The target was an NlpC/P60 domain-containing protein. Its site combined an N-terminal helix and the following loop with a strand and short helix near the C-terminus, placing hydrophobic side chains among acidic ones.

Target sequence: MTSDDVINAMLATEYERGARGPDAWDCWGLVCEVCRLMNWPAPYDPLAHSDDPRGLLTIFRQHVLAEDWKLTDCQDGAVAFFGKFAAARHAGIVINGGVLHTREDTGPQWLAPEDLDEHKIEYALWAR

Starting antibody Fv: VH: QVQLKESGPGLVAPSQSLSITCTVSGFSVSSKAVNWVRQPPGKGLEWLGMIFGDGNTYYNSALKSRLSISKDNSKSQVFLKMNSLHTDDTARYYCARVRRQSLDYWGQGTTLTVSS VL: DIQMTQSPASLSASVGETVTITCRASGNVYKLVAWYQQKQGKSPQLLVYYAGSLEDGVPSRFSGSGSGTQYSLKINSLQPEDFGSYYCQHLRPSRGTFGGGTKLEIK

Computed backbone of the complex, before any changes:
């Protein structure tokens, strides 16, 4: 799929906490699916190994902090952490130079490059 | 079934304030953004602003000083308030839901006439 | 802010003709362009999102295209129910801008 096809497909989905598609995703599920569709290395998905969505933020952050990441600039394939990398509660993925993400209170959005600075994003590549 | 319905005062005097209510069903205003759009008689569409599920608001820069958008999640309502009305504010006012970064469902609109 | 310049402002065409309406952005809008149809006395209805994707239930004679600053809506084999007004819109999380509109009259 082209990057335009992936953006368009994900923009058509809904947000749902703990969801892993095909019609709904949470923030990390969207990141992982975009990587799969783009044939990019995907980070670990804790929900691939658990059915319990309670405490997901704690499990997610523990797993993210335990993995090998390389901080980088805004480039396609980098994970976008909203806020400081070590404290982030929300993530998206860089595609077409902007950030594709989904949240409970916005649904899926693609943030244009000109809009990224106001979000205080730190970018990282999955080192596996 | 997604629905939006605007209600407002219909007729207001110049210099007064306006409040229009958008009542929605079939989706949550805590999860989807809602836009306000107006259309003066015989003219095109003008974007007024939007409110996101988290309560963040954005406004048309030319009108920002006079506009306020708020919501009540428990009542499924979004509010447009506009101060210092002028006859040029006469228009049909719409609320619309954001999905896929576009406006997929619109209310029927409510007409505001600003006249002495 | 981004301005959307829509042309033509009005257009007359016969049933069965193909028409094209254009929208030029003052800067890159990253295909975040929607097209709406508004019939006389009615609310706008979404036709196209993300420059070229058809909303569910929209006839396949409608098509959108474009990238960067140039976008168009094409109506193949114009039908009587297609007359009305058409608007392009750029919508980002922090702003929205409509084109000036195109009034399509069936001749």
């Amino acid at each position: 799929m082209t990057s335009d096809d992936v953006i368009n497909a994900m923009l058509a989905t809904e947000y749902e906490r703990g969801a892993r598609g095909p019609d709904a995703w949470d923030c990390w599920g969207l990141v992982c699916e975009v990587c799969r569709l783009m044939n990019w290395p995907a980070p670990y998905d804790p929900l691939a190994h658990s059915d319990d969505p309670r405490g997901l933020l704690t499990i997610f952050r523990q797993h993210v902090l335990a993995e090998d990441w390389k901080l980088t600039d805004c480039q396609d394939g980098a994970v976008a952490f909203f806020g400081k990398f070590a404290a982030a509660r929300h993530a998206g993925i860089v595609i077409n130079g902007g950030v594709l993400h989904t949240r409970e209170d916005t649904g899926p959005q693609w943030l244009a490059p000109e809009d990224l600075d106001e979000h205080k994003i730190e970018y990282a590549l999955w080192a596996r | 079934q997604v629905q939006l319905k605007e209600s407002g005062p219909g007729l207001v005097a110049p210099s007064q304030s306006l409040s229009i209510t958008c009542t929605v069903s079939g989706f949550s205003v805590s999860s989807k953004a809602v836009n306000w759009v107006r259309q003066p008689p015989g003219k095109g569409l003008e974007w007024l602003g939007m409110i996101f599920g988290d309560g963040n608001t954005y406004y048309n820069s030319a009108l920002k000083s006079r506009l306020s958008i708020s919501k009540d999640n428990s009542k499924s309502q979004v509010f447009l308030k506009m101060n210092s009305l002028h006859t040029d504010d006469t228009a049909r006012y719409y609320c619309a839901r954001v999905r896929r970064q576009s406006l997929d469902y619109w209310g029927q609109g409510t007409t505001l006439t600003v006249s002495s | 802010d981004i301005q959307m310049t829509q042309s033509p402002a009005s257009l007359s065409a016969s049933v069965g003709e193909t028409v094209t309406i254009t929208c030029r952005a003052s800067g890159n809008v990253y295909k975040l362009v929607a097209w709406y149809q508004q019939k006389q006395g009615k609310s706008p209805q979404l036709l196209v999102y993300y420059a070229g994707s058809l909303e569910d239930g929209v006839p396949s004679r409608f098509s959108g295209s474009g990238s960067g600053t140039q976008y168009s809506l094409k109506i193949n084999s114009l039908q009587p129910e297609d007359f009305g007004s058409y608007y392009c819109q750029h919508l980002r999380p922090s702003r929205g801008t409509f084109g000036g509109g195109t009034k399509l009259e069936i001749k």

Heavy- and light-chain residues are prefixed H: and L:, target residues have no prefix, and numbering is sequential along each chain. All structures and binding outcomes were computer predictions, not measurements. Each variant was compared with its parent sequence, the best design up to that point.

## Variant 1

Binding was evaluated for H:Gln101 to Trp with L:Arg92 to His, a pair predicted to hurt it badly. The glutamine had hydrogen-bonded to the Trp110 backbone, and the arginine had formed a salt bridge with Asp115. Mostly neutral histidine is a poor substitute in a salt bridge, but no reliable pose emerged to confirm a cause.

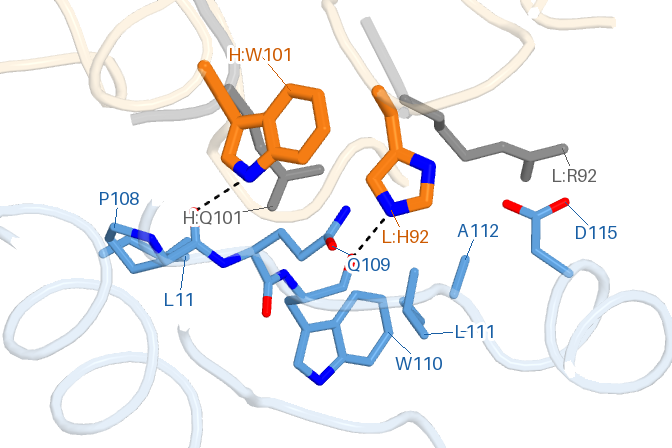
L:Arg92 to His and H:Gln101 to Trp near Trp110 and Asp115, with old side chains gray, new ones orange and target residues blue. Each close-up shows one of several predicted models, with close polar atoms joined by dashes; the text follows the consensus of the predictions, so the two can differ.

## Variant 2

With H:Lys32 to Ser, H:Arg99 to Ser and L:Leu32 to Gly, the binder was expected to bind far less tightly. Both basic residues had paired with Glu14, while the leucine had rested on Trp110. The new pose was uncertain, but such small replacements probably sacrificed both charge pairing and packing.

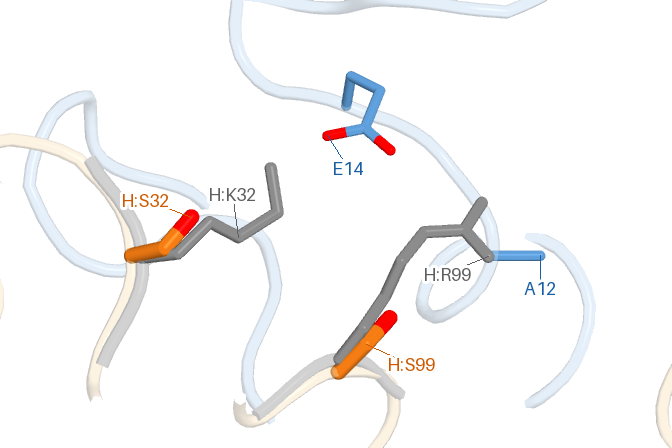
H:Arg99 to Ser and H:Lys32 to Ser near Ala12 and Glu14, overlaid on the parent's pose.

## Variant 3

For H:Arg99 to Ile, L:Tyr50 to Trp and L:Ser53 to Asp, predicted binding was much weaker than the parent's. Isoleucine lost the arginine's bonds to Ala12 and Glu14, and aspartate lost the serine's hydrogen bond to Asn8. Tryptophan kept only Leu11, whereas tyrosine had also reached Asp4, Ile7 and Asn8.

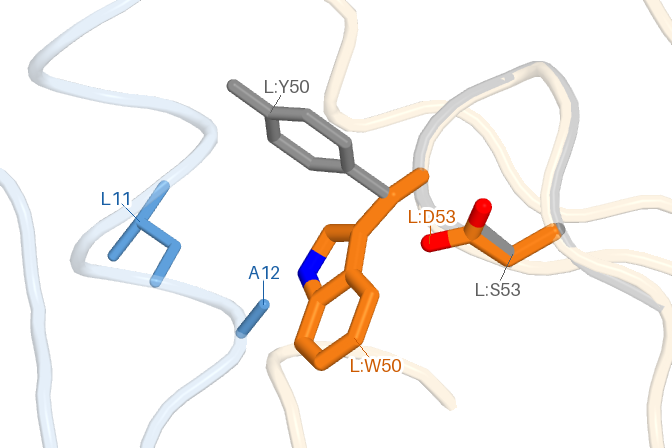
L:Tyr50 to Trp and L:Ser53 to Asp near Leu11 and Ala12, with the parent overlaid on the new pose.

## Variant 4

Compared with the parent sequence, the binder carrying H:Ser31 to His, H:Gln101 to Ile and L:Tyr30 to Met showed a large loss of predicted affinity. It could not be placed reliably. The serine had only grazed the target, so likelier costs were the glutamine's bond to Trp110 and the tyrosine's ring packing and bond to Glu114.

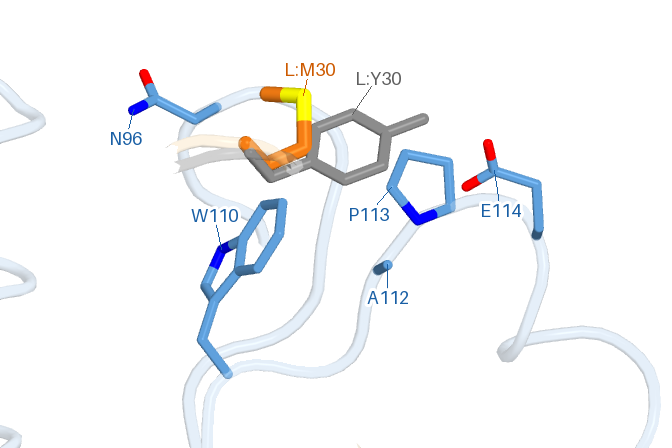
L:Tyr30 to Met near Trp110, Pro113 and Glu114, overlaid on the parent's pose.

## Variant 5

With H:Ser31 to Gly, H:Arg100 to Leu and H:Gln101 to Met, modelled binding got far worse. The arginine had lain against Ala12, and methionine lacks the amide that had bonded to Trp110. Without a dependable pose, the cause stayed unresolved.

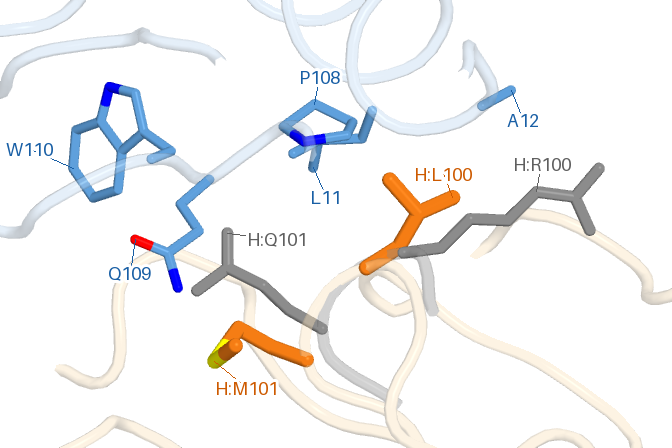
H:Arg100 to Leu and H:Gln101 to Met near Ala12 and Trp110, overlaid on the parent's pose.

## Variant 6

H:Ser31 to Asn, H:Gly53 to Ser and L:Ser53 to Asn were together predicted to hurt binding severely. The glycine had made a backbone hydrogen bond with Asp105, and L:Ser53 had bonded to Asn8. Larger residues may have crowded these contacts, though the pose was unsettled.

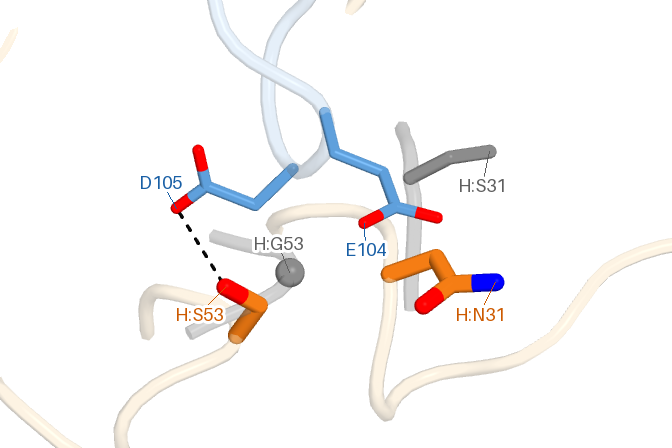
H:Ser31 to Asn and H:Gly53 to Ser near Glu104 and Asp105.

## Variant 7

With H:Gly53 to Arg, H:Asp54 to Ile and L:Tyr50 to Phe, the binder was expected to bind much less tightly. No trustworthy pose was found. The changes removed the glycine beside Asp105, the charge pairing with Arg103 and the hydroxyl available to Asp4, any of which could have mattered.

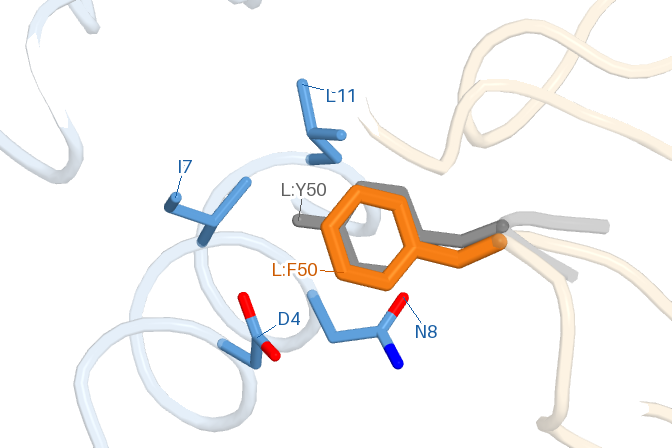
L:Tyr50 to Phe near Asp4, Ile7, Asn8 and Leu11.

## Variant 8

For H:Val29 to Tyr, H:Ser31 to Asn and L:Ser94 to Asn, predicted binding was stronger than the parent's. Tyrosine packed against Glu104 where valine had made no lasting contact, while both asparagines only brushed the target. H:Lys32 left Glu14 for the Glu104 backbone, and H:Ala33 gained a backbone bond with Asp105. A closer hold on this loop may have helped. This variant became the parent sequence.

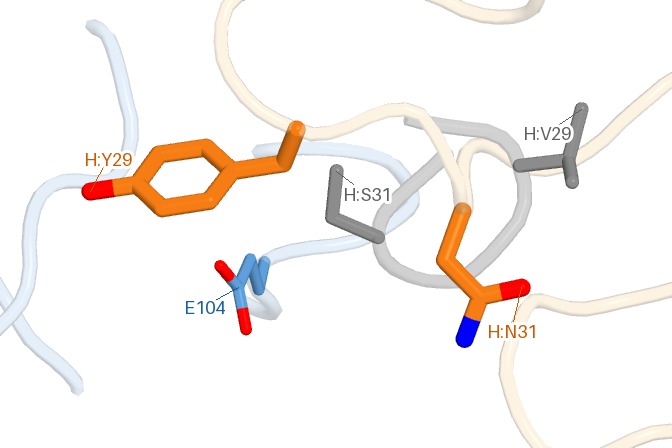
H:Ser31 to Asn and H:Val29 to Tyr near Glu104, with the old binder overlaid on the new pose.

## Variant 9

Compared with its parent, the binder carrying H:Lys32 to Arg and L:Leu32 to Phe gained predicted affinity. Arginine exchanged the lysine's contacts at Glu104 and Asp105 for a Glu14 salt bridge and a hydrogen bond to the Thr13 backbone. Phenylalanine spanned hydrophobic Leu11 and Trp110, where leucine had reached only Trp110. The pose shifted, and H:Asp54 lost its salt bridge to Arg103. Both changes were carried forward.

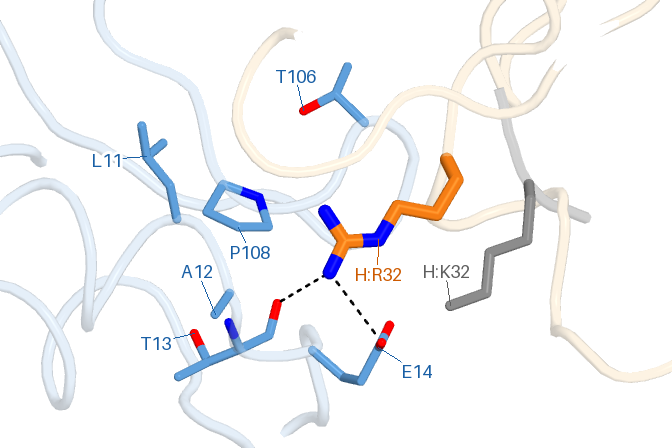
H:Lys32 to Arg near Thr13 and Glu14, with the old binder overlaid on the new pose.

## Variant 10

With H:Asp54 to Gln, L:Arg92 to Tyr and L:Pro93 to Ala, modelled binding got far worse. Tyrosine still touched Ala112 but lost the arginine's salt bridges to Glu114 and Asp115, and alanine lost the proline's packing against Gln109 and Leu111. These losses apparently outweighed any relief from removing a negative charge beside Asp105.

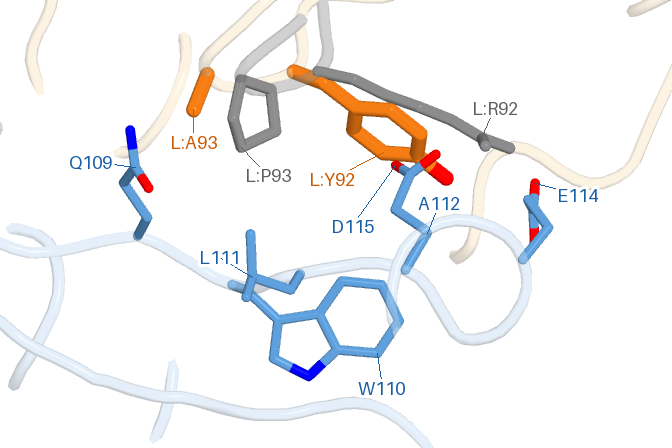
L:Arg92 to Tyr and L:Pro93 to Ala near Gln109, Leu111, Glu114 and Asp115.

## Variant 11

Binding was evaluated for L:Tyr50 to His with L:Pro93 to Thr, which were predicted to hurt it. Histidine bonded to Asn8 but gave up the Asp4 hydrogen bond and Ile7 packing. Threonine kept the proline's partners, making the tyrosine's loss the likelier cause.

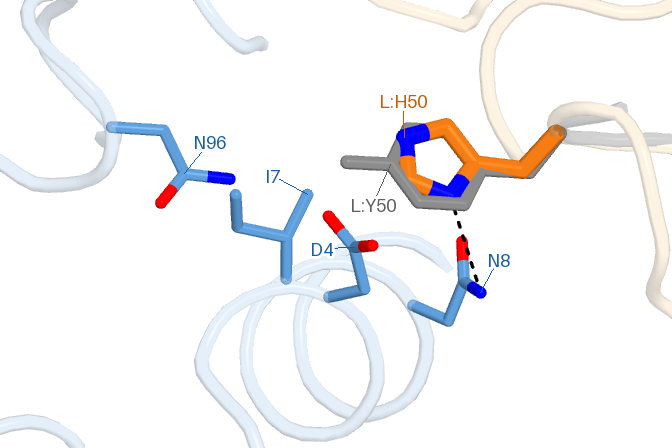
L:Tyr50 to His near Asp4, Ile7 and Asn8.

## Variant 12

With H:Asn31 to Ser and H:Arg32 to Lys, the binder was expected to bind about as tightly. Serine kept the parent's backbone bond to Gly107, and lysine kept the Glu14 salt bridge, so the lost Thr13 bond seemed dispensable. The parent sequence was retained.

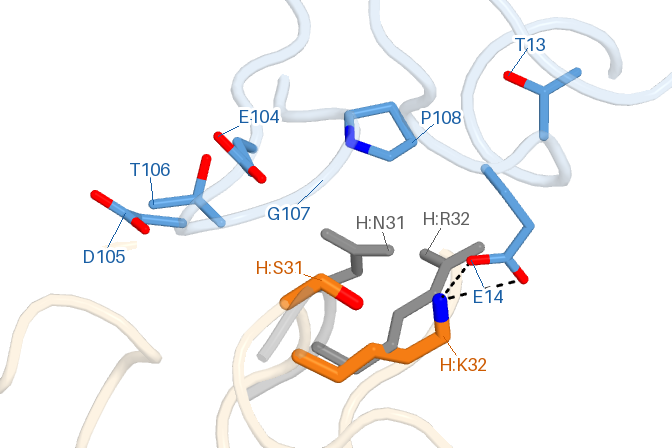
H:Asn31 to Ser and H:Arg32 to Lys near Thr13, Glu14 and Gly107.

## Variant 13

For H:Phe52 to Gln, L:Asn28 to Tyr and L:Arg92 to Lys, predicted binding was on par with the parent's. Glutamine traded packing on Thr106 for a hydrogen bond to Gln109, and tyrosine lost only a glancing contact with Glu114. Lysine preserved both salt bridges, suggesting that charge mattered most there. The changes were not kept.

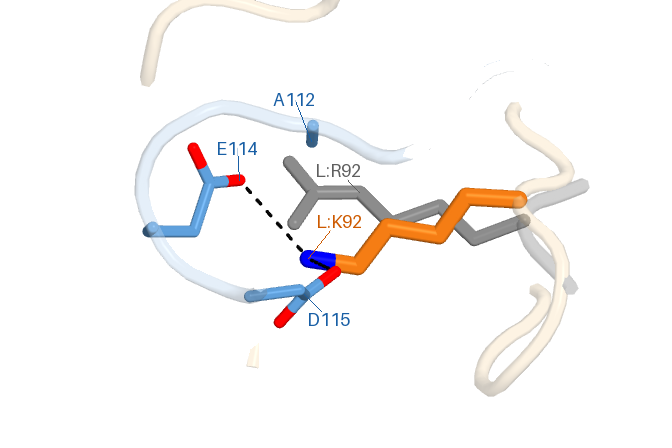
L:Arg92 to Lys near Ala112, Glu114 and Asp115.

## Variant 14

Compared with the parent sequence, the binder carrying H:Asn31 to Ser, L:Phe32 to Leu and L:Asn94 to Ser lost predicted affinity. Leucine no longer reached Leu11, the pose shifted, and H:Ser31 lacked the Gly107 bond. Since that serine had been tolerated in variant 12 and L:Asn94 was peripheral, losing the phenylalanine was the most plausible cause.

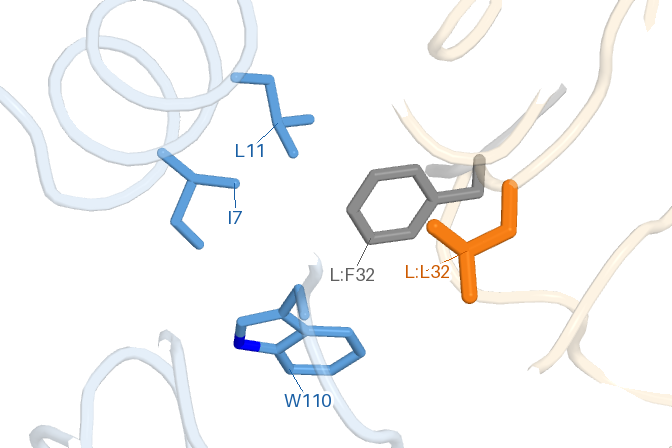
L:Phe32 to Leu near Ile7, Leu11 and Trp110.

## Variant 15

With H:Arg32 to His, L:Tyr30 to Trp and L:Lys31 to Arg, modelled binding stayed about where it was. Histidine replaced the Glu14 salt bridge with a hydrogen bond, tryptophan still engaged Trp110, Pro113 and Glu114, and arginine maintained the Asp4 salt bridge. New heavy-chain contacts with Tyr15 and Thr106 may have offset small losses. The parent sequence stood.

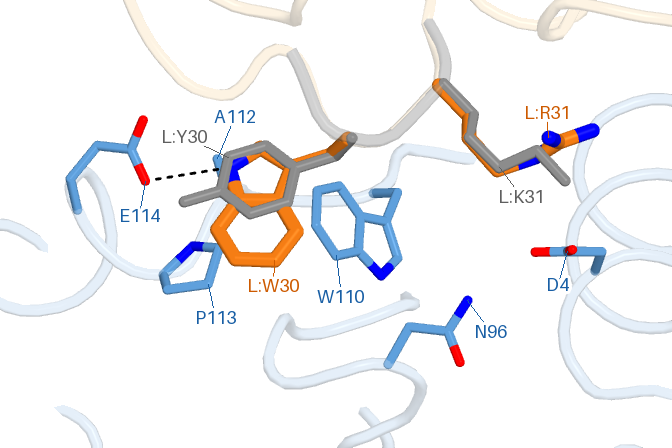
L:Tyr30 to Trp and L:Lys31 to Arg near Asp4, Trp110, Pro113 and Glu114.

## Variant 16

H:Arg99 to Asn, L:Phe32 to His and L:Ser53 to Asp were together predicted to hurt binding greatly. Asparagine lost the bond to the Ala12 backbone, histidine touched Leu11 but not Trp110, and aspartate lost the Asn8 bond. A smaller, polar ring probably suited the hydrophobic patch less well.

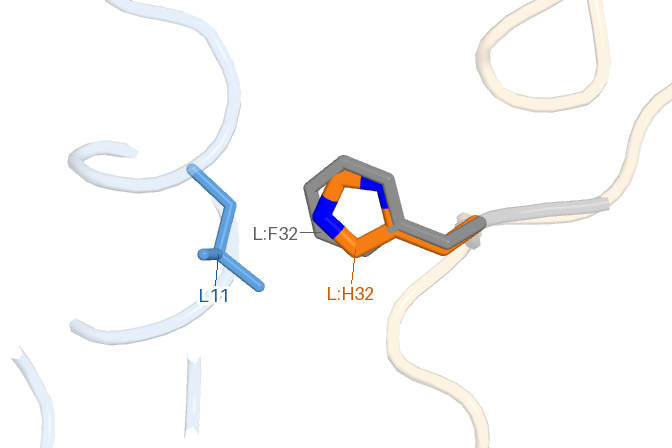
L:Phe32 to His near Leu11, with the parent overlaid on the new pose.

## Variant 17

With H:Arg100 to Glu, L:Tyr30 to Gln and L:Tyr50 to Lys, the binder was expected to bind far less tightly. The arginine had covered Leu11 and Ala12, and each tyrosine had lain against a helix. No clear pose emerged, but losing two rings and adding negative charge at an acidic site were plausible causes.

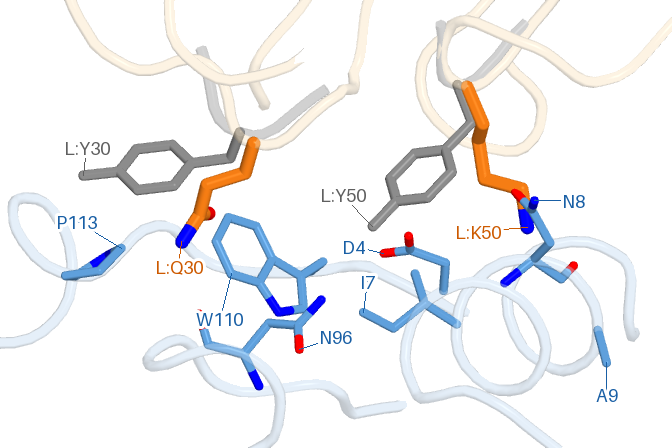
L:Tyr30 to Gln and L:Tyr50 to Lys near Asp4, Ile7, Trp110 and Pro113, overlaid on the parent's pose.

## The resulting design

Variant 9 was the best overall, predicted to bind far better than the start. It carried the new residues H:Tyr29, H:Asn31, H:Arg32, L:Phe32 and L:Asn94.

Final sequence: VH: QVQLKESGPGLVAPSQSLSITCTVSGFSYSNRAVNWVRQPPGKGLEWLGMIFGDGNTYYNSALKSRLSISKDNSKSQVFLKMNSLHTDDTARYYCARVRRQSLDYWGQGTTLTVSS VL: DIQMTQSPASLSASVGETVTITCRASGNVYKFVAWYQQKQGKSPQLLVYYAGSLEDGVPSRFSGSGSGTQYSLKINSLQPEDFGSYYCQHLRPNRGTFGGGTKLEIK

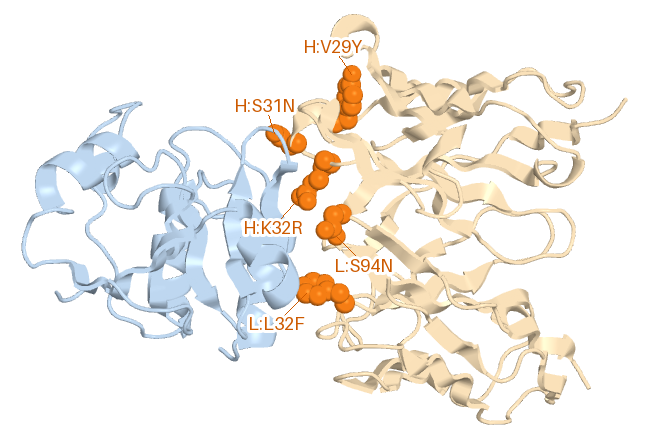
The final complex, with the target pale blue, the binder pale orange and changed side chains as orange spheres.

Because changes always came in groups, preferences at single positions remained inferences. The predictions favored three light-chain aromatics: L:Phe32 across Leu11 and Trp110, L:Tyr50 against Asp4 and Ile7, and Tyr or Trp at L:30 beside Pro113. They also favored Lys or Arg at L:31 for Asp4 and at L:92 for Glu114 and Asp115, with Arg, Lys or His at H:32 for Glu14.

Every variant that replaced H:Gly53, H:Asp54, H:Arg99, H:Arg100, H:Gln101, L:Ser53 or L:Pro93 had weaker predicted binding. Above all, the predictions favored keeping hydrogen bonds to the target's backbone, and avoiding smaller side chains over its hydrophobic patch, a neutral residue at L:92 and new acidic residues near its N-terminal helix.